User: How does an antibody grip a site that mixes exposed hydrophobic side chains on β-strands with charged ones on and around them? The target is an archaeal DUF2283 domain-containing protein.

Target sequence: MDVKTKIYYDKDYDQLLISQKQENEKIKHNFMFDDFTISLTGSGKIVAIEVFSASEYLDEMGINSKTLENIQSAEIIIEPKRDFIFIGFMIHSNLITKEGQIRVPLATLPRDYIKA

Starting Fv: VH: QVQLVQSGAEVKKPGSSVKVSCKASGGTFDNSANSWVRQAPGQGLEWMGGIIPYFDMTNYAQKFQGRVTITADESTSTAYMELSSLRSEDTAVYYCARNDGPTLGGILRYWGRGTLVTVSS VL: DIQMTQSPSTLSASVGDRVTITCRASEGIKRPPAWYQQKPGKAPKLLIYKDSNLESGVPSRFSGSRSGTEFTLTISSLQPDDFATYYCQQRSGPQVTFGGGTKVEIK

Structure prediction before any mutation:
């Protein structure tokens, strides 16, 4: 199945949800880190991210509330690195594309659950 | 206007399972979080977990991890909560609730009327 | 998990009284709490979200506030329709908790 990145912004709570979860996958664990929650399958694959206070957290990347309220599509890349998990994304909004990244230090996550 | 219609009351024996349904009408089913909250007689509210159908994303309260399964059927706009290995202390009213957005544990703006599940020998 | 300590558990009051119900989180929370009203035999009803926002149709005598880890629901002048049980709700991380409830009874 060709599953595109699903993205939704809840303006009432200023929360951004991004998912690449496939229909045959099950979320087994959810971990909160700072202003976001990372969702993992039983095999340790990171499949979803919730960003709380999204307009505040992402503002330094030029992703403000207007961009978040007008999201049309997104692409996301989740890559494990030596000391962190890299989460790169592109948000397409009103003919404008904004790029952002989130870096999750591995030291802040339970080591037994990280298998990106 | 969002309305939530829950399945009827059930009487169950210890060790069995129960599956409660919650059919939504109005609003956007796929992008809304469906949550389950129970209330034992004379007790407070206890969150059990929820699902965001659009993302097929679930989150369960630690107390119920391993015994609860929450699913959704987008084609019928219906969410389900199944609780297994029932005990007498699982006797409670089980509510479904929804908010307008895909935030698990956000506002529970819309509530069903509840489903009484009685677990007795 | 974050514990929510709601107080008082029971409150006796007369019509016209100012009523204050408090929830305290065991640690700092970044997400605004919500408040619910529940009458006997009925489902809970949302009153306040995002600390102080009134849900549509909720009378202005209800208000919410926050100071640090303490969250307060106030009824400025209690009315007969307000005798009910009140619950706070919070989410911080993957778990959701309700306070233990406050039953507001006629004095």
């Amino acid at each position: 199945m060709d599953v595109k990145t699903k993205i939704y912004y809840d303006k009432d709570y200023d929360q951004l949800l991004i998912s690449q979860k496939q229909e045959n996958e099950k979320i087994k664990h959810n971990f909160m880190f700072d202003d976001f929650t990372i969702s993992l399958t039983g095999s340790g694959k990171i499949v979803a991210i919730e960003v709380f206070s999204a307009s505040e957290y992402l503002d330094e990347m030029g992703i403000n509330s207007k961009t978040l309220e007008n999201i049309q599509s997104a692409e996301i890349i989740i890559e494990p690195k030596r000391d962190f998990i890299f989460i790169g994304f592109m948000i397409h909004s009103n003919l404008i594309t904004k790029e952002g990244q989130i870096r999750v230090p591995l030291a802040t996550l339970p080591r037994d659950y990280i298998k990106a | 206007q969002v309305q939530l219609v829950q399945s009827g009351a059930e009487v169950k024996k210890p060790g069995s399972s129960v599956k409660v349904s919650c059919k939504a009408s109005g609003g956007t089913f796929d992008n809304s979080a469906n949550s389950w909250v129970r209330q034992a007689p004379g007790q407070g509210l206890e969150w059990m977990g929820g699902i965001i159908p659009y993302f097929d994303m679930t989150n369960y309260a630690q107390k119920f991890q391993g015994r609860v399964t929450i699913t959704a059927d987008e084609s019928t706009s219906t969410a389900y909560m199944e609780l297994s290995s029932l005990r007498s202390e699982d006797t409670a009213v089980y509510y479904c609730a929804r908010n307008d957005g895909p935030t698990l544990g956000g506002i529970l703006r819309y509530w069903g009327r509840g489903t009484l599940v009685t677990v007795s020998s | 998990d974050i514990q929510m300590t709601q107080s008082p558990s029971t409150l006796s009051a007369s019509v016209g009284d100012r009523v204050t119900i408090t929830c305290r989180a065991s640690e700092g929370i970044k997400r605004p709490p919500a408040w619910y009203q529940q009458k006997p035999g009925k489902a809970p009803k949302l009153l306040i979200y995002k600390d102080s926002n009134l849900e549509s149709g909720v009378p202005s005598r209800f208000s919410g506030s926050r100071s640090g880890t303490e969250f307060t629901l106030t009824i400025s002048s209690l009315q007969p329709d307000d005798f009910a049980t009140y619950y706070c709700q919070q989410r911080s991380g993957p778990q959701v908790t309700f306070g233990g409830g406050t039953k507001v009874e006629i004095k």

Expert: It must cover the hydrophobic patches while giving buried charges a partner. At the start, CDR-H2 lies across Lys6, Tyr8 and Leu17, CDR-H3 meets Asp10 and Tyr13, and the light chain reaches Glu50 and Phe52. All structures and outcomes here are computed, with no experiment behind them. H: and L: mark the antibody's heavy and light chains, each numbered sequentially; unprefixed residues are the target's.

User: How is the H:methionine 57 to valine variant predicted to fare?

Expert: About equally, so the starting design stays. Methionine reaches Leu17, Ile27 and Ala48, the shorter valine only Ile27. New contacts elsewhere, including a hydrogen bond from H:Gln65 to the Lys28 backbone, may compensate.

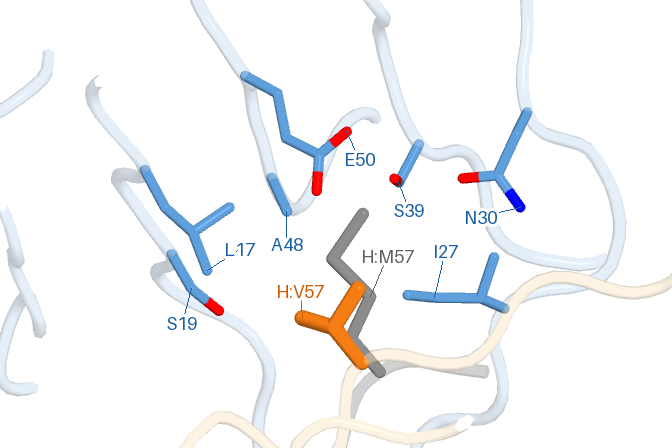
H:methionine 57 to valine near Leu17, Ile27 and Ala48, with the old side chain gray, the new orange and target residues blue. In every panel, a dashed line is a polar contact in that particular model; the text goes by what most predictions agree on, which may be fewer bonds.

User: Might H:phenylalanine 55 to leucine, H:asparagine 59 to serine, L:lysine 30 to asparagine and L:glycine 93 to aspartate together be expected to weaken binding?

Expert: Yes, poorer binding is expected, and they are dropped. No reliable pose emerges. The original residues supply aromatic packing around Tyr8, a hydrogen bond to Asn30 and a salt bridge to Asp35, so several losses could contribute.

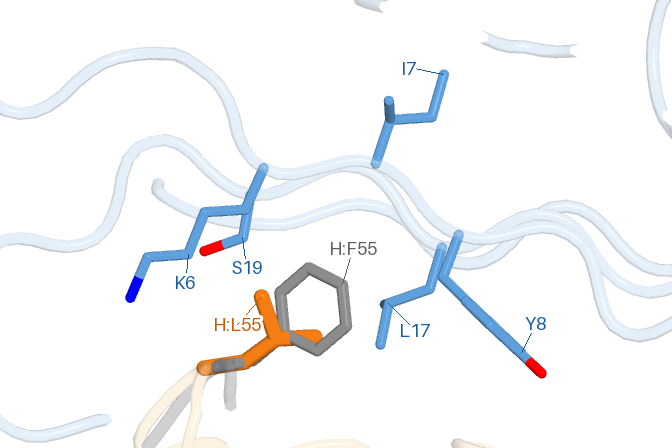
H:phenylalanine 55 to leucine near Tyr8 and Leu17, with the variant laid onto the earlier pose.

User: Tighter or looser after H:tyrosine 54 to lysine?

Expert: Looser, in the prediction, with no dependable pose. Tyrosine packs against Lys6 and shares a backbone hydrogen bond with it. A second positive charge there may be repelled.

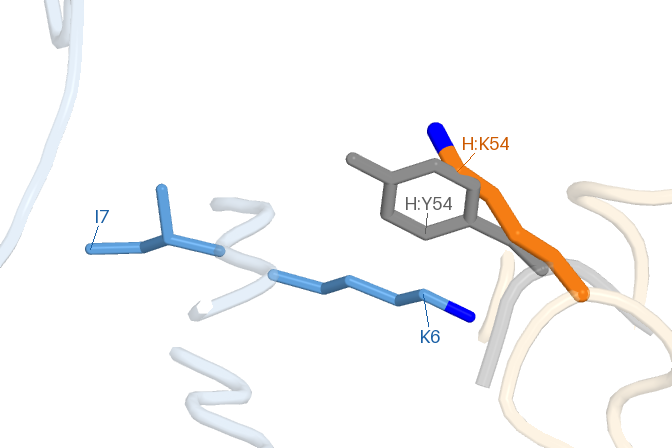
H:tyrosine 54 to lysine beside Lys6 and Ile7.

User: How does H:aspartate 56 to tryptophan compare with the best design so far?

Expert: It is predicted to fare about equally and is not kept. The salt bridge to Lys21 goes, the backbone hydrogen bond stays, and the indole lies against Lys6, Lys21, Gln22 and Glu23. Broader packing seems to offset the lost charge pair.

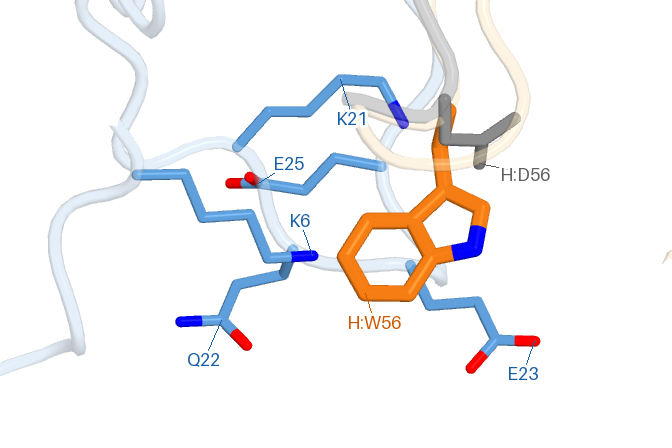
H:aspartate 56 to tryptophan near Lys6, Lys21, Gln22 and Glu23.

User: Should we expect poorer binding from H:proline 102 to arginine?

Expert: No, it should bind far better, and becomes the best design so far. Both residues pack on Tyr8, so the contacts don't explain the gain. Removing proline may free CDR-H3 to settle differently.

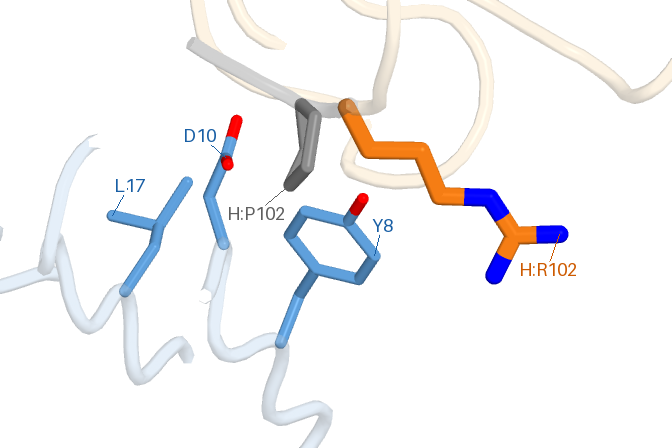
H:proline 102 to arginine near Tyr8, Asp10 and Leu17.

User: Tighter or looser with H:tyrosine 54 to glycine, H:glycine 101 to phenylalanine, L:arginine 31 to alanine and L:serine 92 to arginine?

Expert: Much looser by prediction, and the placement becomes uncertain. Side chains that covered Lys6, Tyr13, Gln15 and Phe52 vanish, while bulky ones replace two small residues. No single mutation can be blamed.

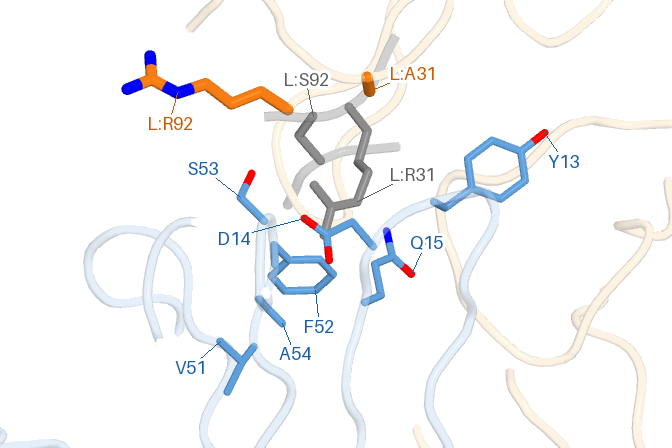
L:arginine 31 to alanine and L:serine 92 to arginine near Tyr13, Gln15 and Phe52.

User: How does H:phenylalanine 55 to leucine fare alone?

Expert: Far worse in the model, without a trustworthy pose. This CDR-H2 ring covers Lys6, Ile7, Tyr8, Leu17 and Ser19. Leucine is hydrophobic too, so the ring's size and flat shape probably matter.

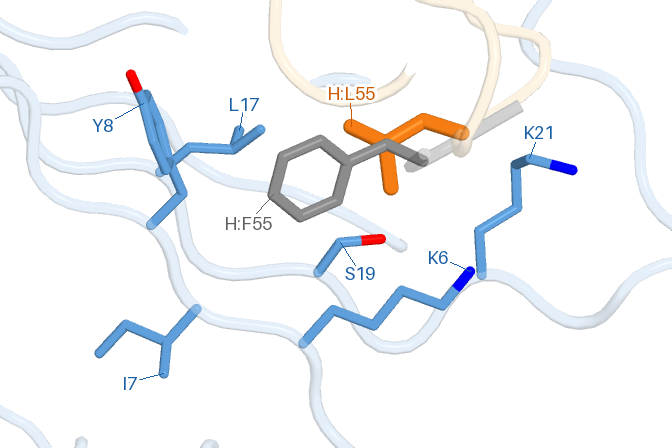
H:phenylalanine 55 to leucine near Lys6, Tyr8, Leu17 and Ser19.

User: Might L:glycine 93 to isoleucine be expected to bind more poorly?

Expert: No, predicted binding is similar, and glycine stays. Glycine in CDR-L3 only grazes Met32, while isoleucine packs on Thr37. H:Asn59 gains packing on Asn30, but H:Thr103 leaves Tyr8, which suggests an even trade.

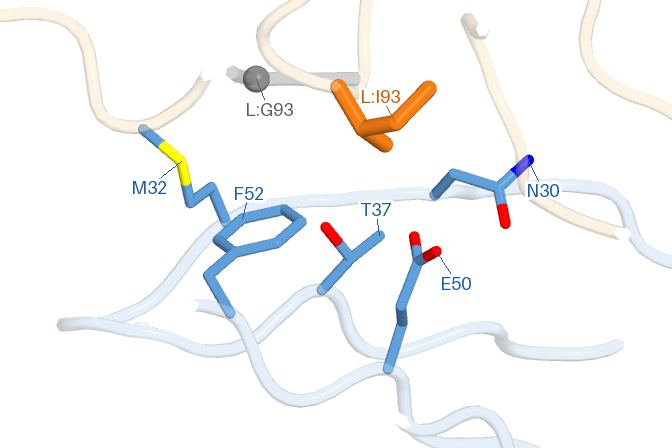
L:glycine 93 to isoleucine near Asn30, Met32 and Thr37.

User: Tighter or looser after L:serine 92 to isoleucine?

Expert: Tighter, as modelled, and this becomes the best design so far. Serine brushes Met32 and Phe52, isoleucine only Met32. The benefit may be indirect: neighbouring L:Arg91 regains a salt bridge to Glu50 and packing on Phe52, although CDR-H2 loses contacts with Ala48 and Asn30.

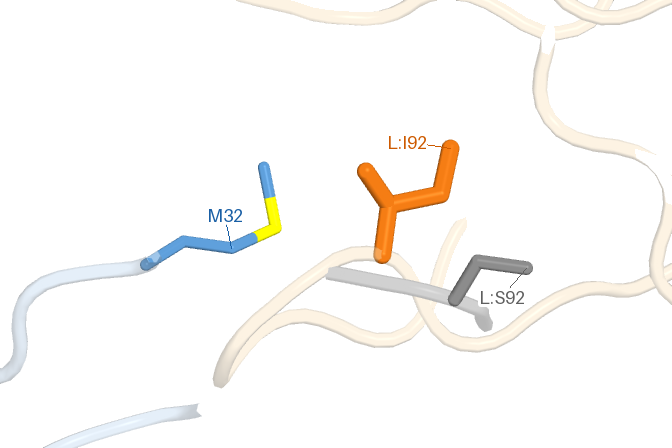
L:serine 92 to isoleucine beside Met32.

User: How does H:glycine 106 to leucine fare?

Expert: About equally by prediction, so it is not carried forward. Where glycine skims Asp10 and Tyr13, leucine packs on Tyr13 and Gln15 and adds a backbone hydrogen bond to Tyr13. Losses elsewhere, including contacts with Asn30 and Phe52, may cancel that.

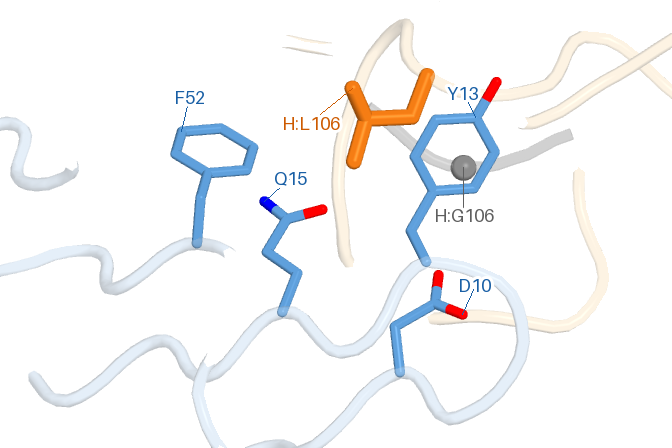
H:glycine 106 to leucine near Tyr13 and Gln15.

User: Would H:tyrosine 54 to leucine be expected to weaken binding?

Expert: Yes, much poorer binding is expected, with no convincing pose. Leucine is uncharged, so repulsion from Lys6 cannot explain every setback here. It may fit badly around the backbone hydrogen bond to that residue.

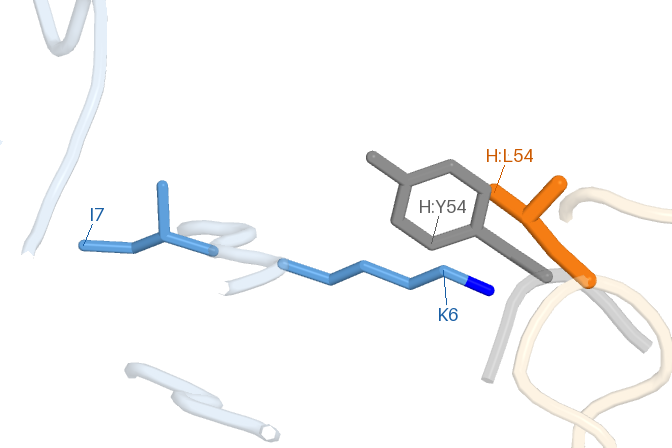
H:tyrosine 54 to leucine beside Lys6 and Ile7.

User: Tighter or looser with H:methionine 57 to glycine, H:arginine 102 to histidine, H:glycine 106 to isoleucine and L:arginine 91 to lysine?

Expert: Much looser, the prediction says. L:Lys91 keeps the Glu50 salt bridge but not the Phe52 packing, H:Gly57 gives up Leu17 and Ile27, H:His102 leaves Tyr8, and H:Ile106 finds no lasting partner. The pose shifts, and H:Tyr54 and H:Phe55 release Lys6. The combined loss of packing is a plausible cause.

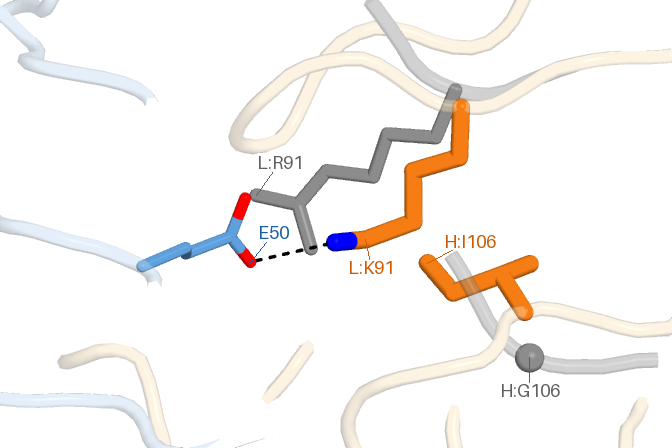
L:arginine 91 to lysine and H:glycine 106 to isoleucine with Glu50, the old binder laid onto the new pose.

User: How does a variant with H:glycine 101 to arginine, H:arginine 102 to alanine, L:aspartate 51 to asparagine and L:glycine 93 to valine fare?

Expert: Worse in the model, despite attractive contacts. H:Arg101 forms salt bridges with Asp10 and Asp12, H:Ala102 still meets Tyr8, and L:Val93 packs on Asn30 and Thr37; L:Asn51 has no steady partner. The pose moves and H:Thr103 loses Tyr8 and Asp10, but the cause remains unclear.

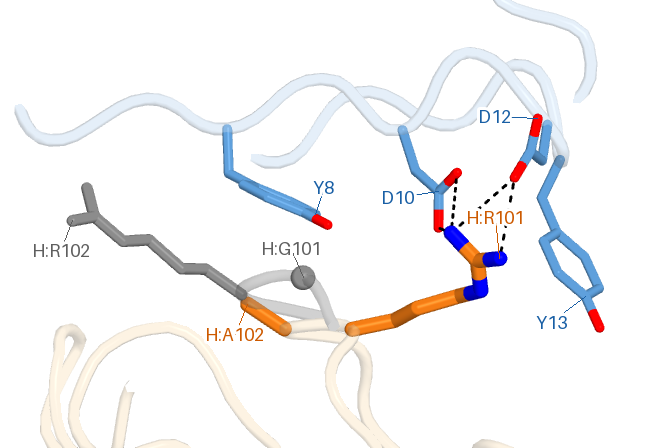
H:glycine 101 to arginine and H:arginine 102 to alanine near Tyr8, Asp10, Asp12 and Tyr13.

User: Might H:isoleucine 52 to tryptophan, H:arginine 102 to lysine, H:glycine 105 to threonine and L:glycine 93 to arginine be expected to weaken binding?

Expert: Yes, far poorer binding is expected. H:Trp52 and L:Arg93 add bulk yet only graze Leu17 and Met32, respectively. H:Lys102 stays on Tyr8, H:Thr105 packs on Tyr13, and H:Asn59 loses its hydrogen bond to Asn30. These modest changes don't account for so large a drop.

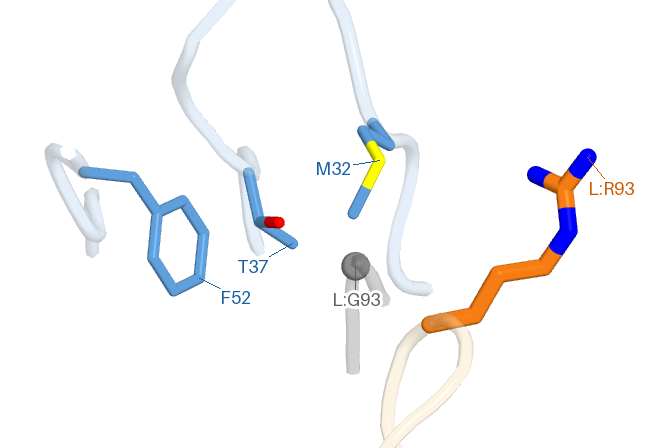
L:glycine 93 to arginine near Met32, Thr37 and Phe52.

User: Tighter or looser with H:tyrosine 54 to asparagine, H:glycine 101 to arginine, H:arginine 102 to methionine and L:arginine 31 to phenylalanine?

Expert: Tighter, as predicted, and the mutations are kept. In a shifted pose, H:Asn54 retains the backbone hydrogen bond to Lys6, so tyrosine is not indispensable. H:Arg101 pairs with Asp10 and Asp12 and packs on Tyr13. H:Met102 covers Tyr8 and adds a backbone hydrogen bond to Gln15. L:Phe31 trades a salt bridge to Asp35 for packing on Met32, while keeping Phe52. The chemistry looks well matched, but credit belongs to the set.

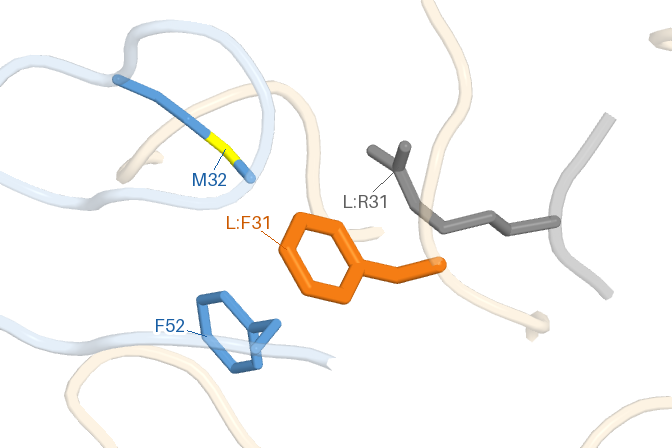
L:arginine 31 to phenylalanine near Met32 and Phe52, with the old binder laid onto the new pose.

User: Which design is best overall?

Expert: That last variant, which is predicted to bind far better than the start, with a confidently modelled interface. It carries H:Asn54, H:Arg101, H:Met102, L:Phe31 and L:Ile92.

Final Fv: VH: QVQLVQSGAEVKKPGSSVKVSCKASGGTFDNSANSWVRQAPGQGLEWMGGIIPNFDMTNYAQKFQGRVTITADESTSTAYMELSSLRSEDTAVYYCARNDRMTLGGILRYWGRGTLVTVSS VL: DIQMTQSPSTLSASVGDRVTITCRASEGIKFPPAWYQQKPGKAPKLLIYKDSNLESGVPSRFSGSRSGTEFTLTISSLQPDDFATYYCQQRIGPQVTFGGGTKVEIK

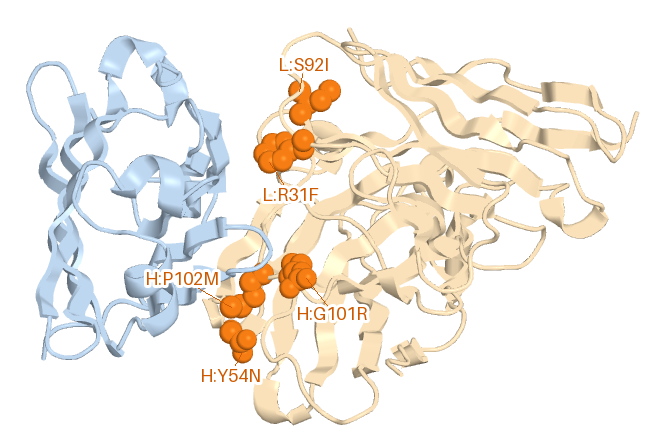
The final complex, target pale blue and binder pale orange, with side chains that differ from the start as orange spheres.

User: What does this target want from a binder?

Expert: The predictions favor an aromatic H:Phe55 over Tyr8 and Leu17, next to a residue at H:54, tyrosine or asparagine here, that preserves the backbone bond to Lys6. They favor a long side chain over proline at H:102, against Tyr8, and isoleucine over serine at L:92. Complementary charges surround this packing: H:Asp56 with Lys21, L:Lys30 with Asp35, L:Arg91 with Glu50, and H:Arg101 with Asp10 and Asp12. That last pairing and L:Phe31 over Met32 and Phe52 are supported only in combination.

They argue against leucine at H:55 and lysine or leucine at H:54. Extra bulk alone at H:56, H:106 or L:93 adds contacts without a clear predicted gain.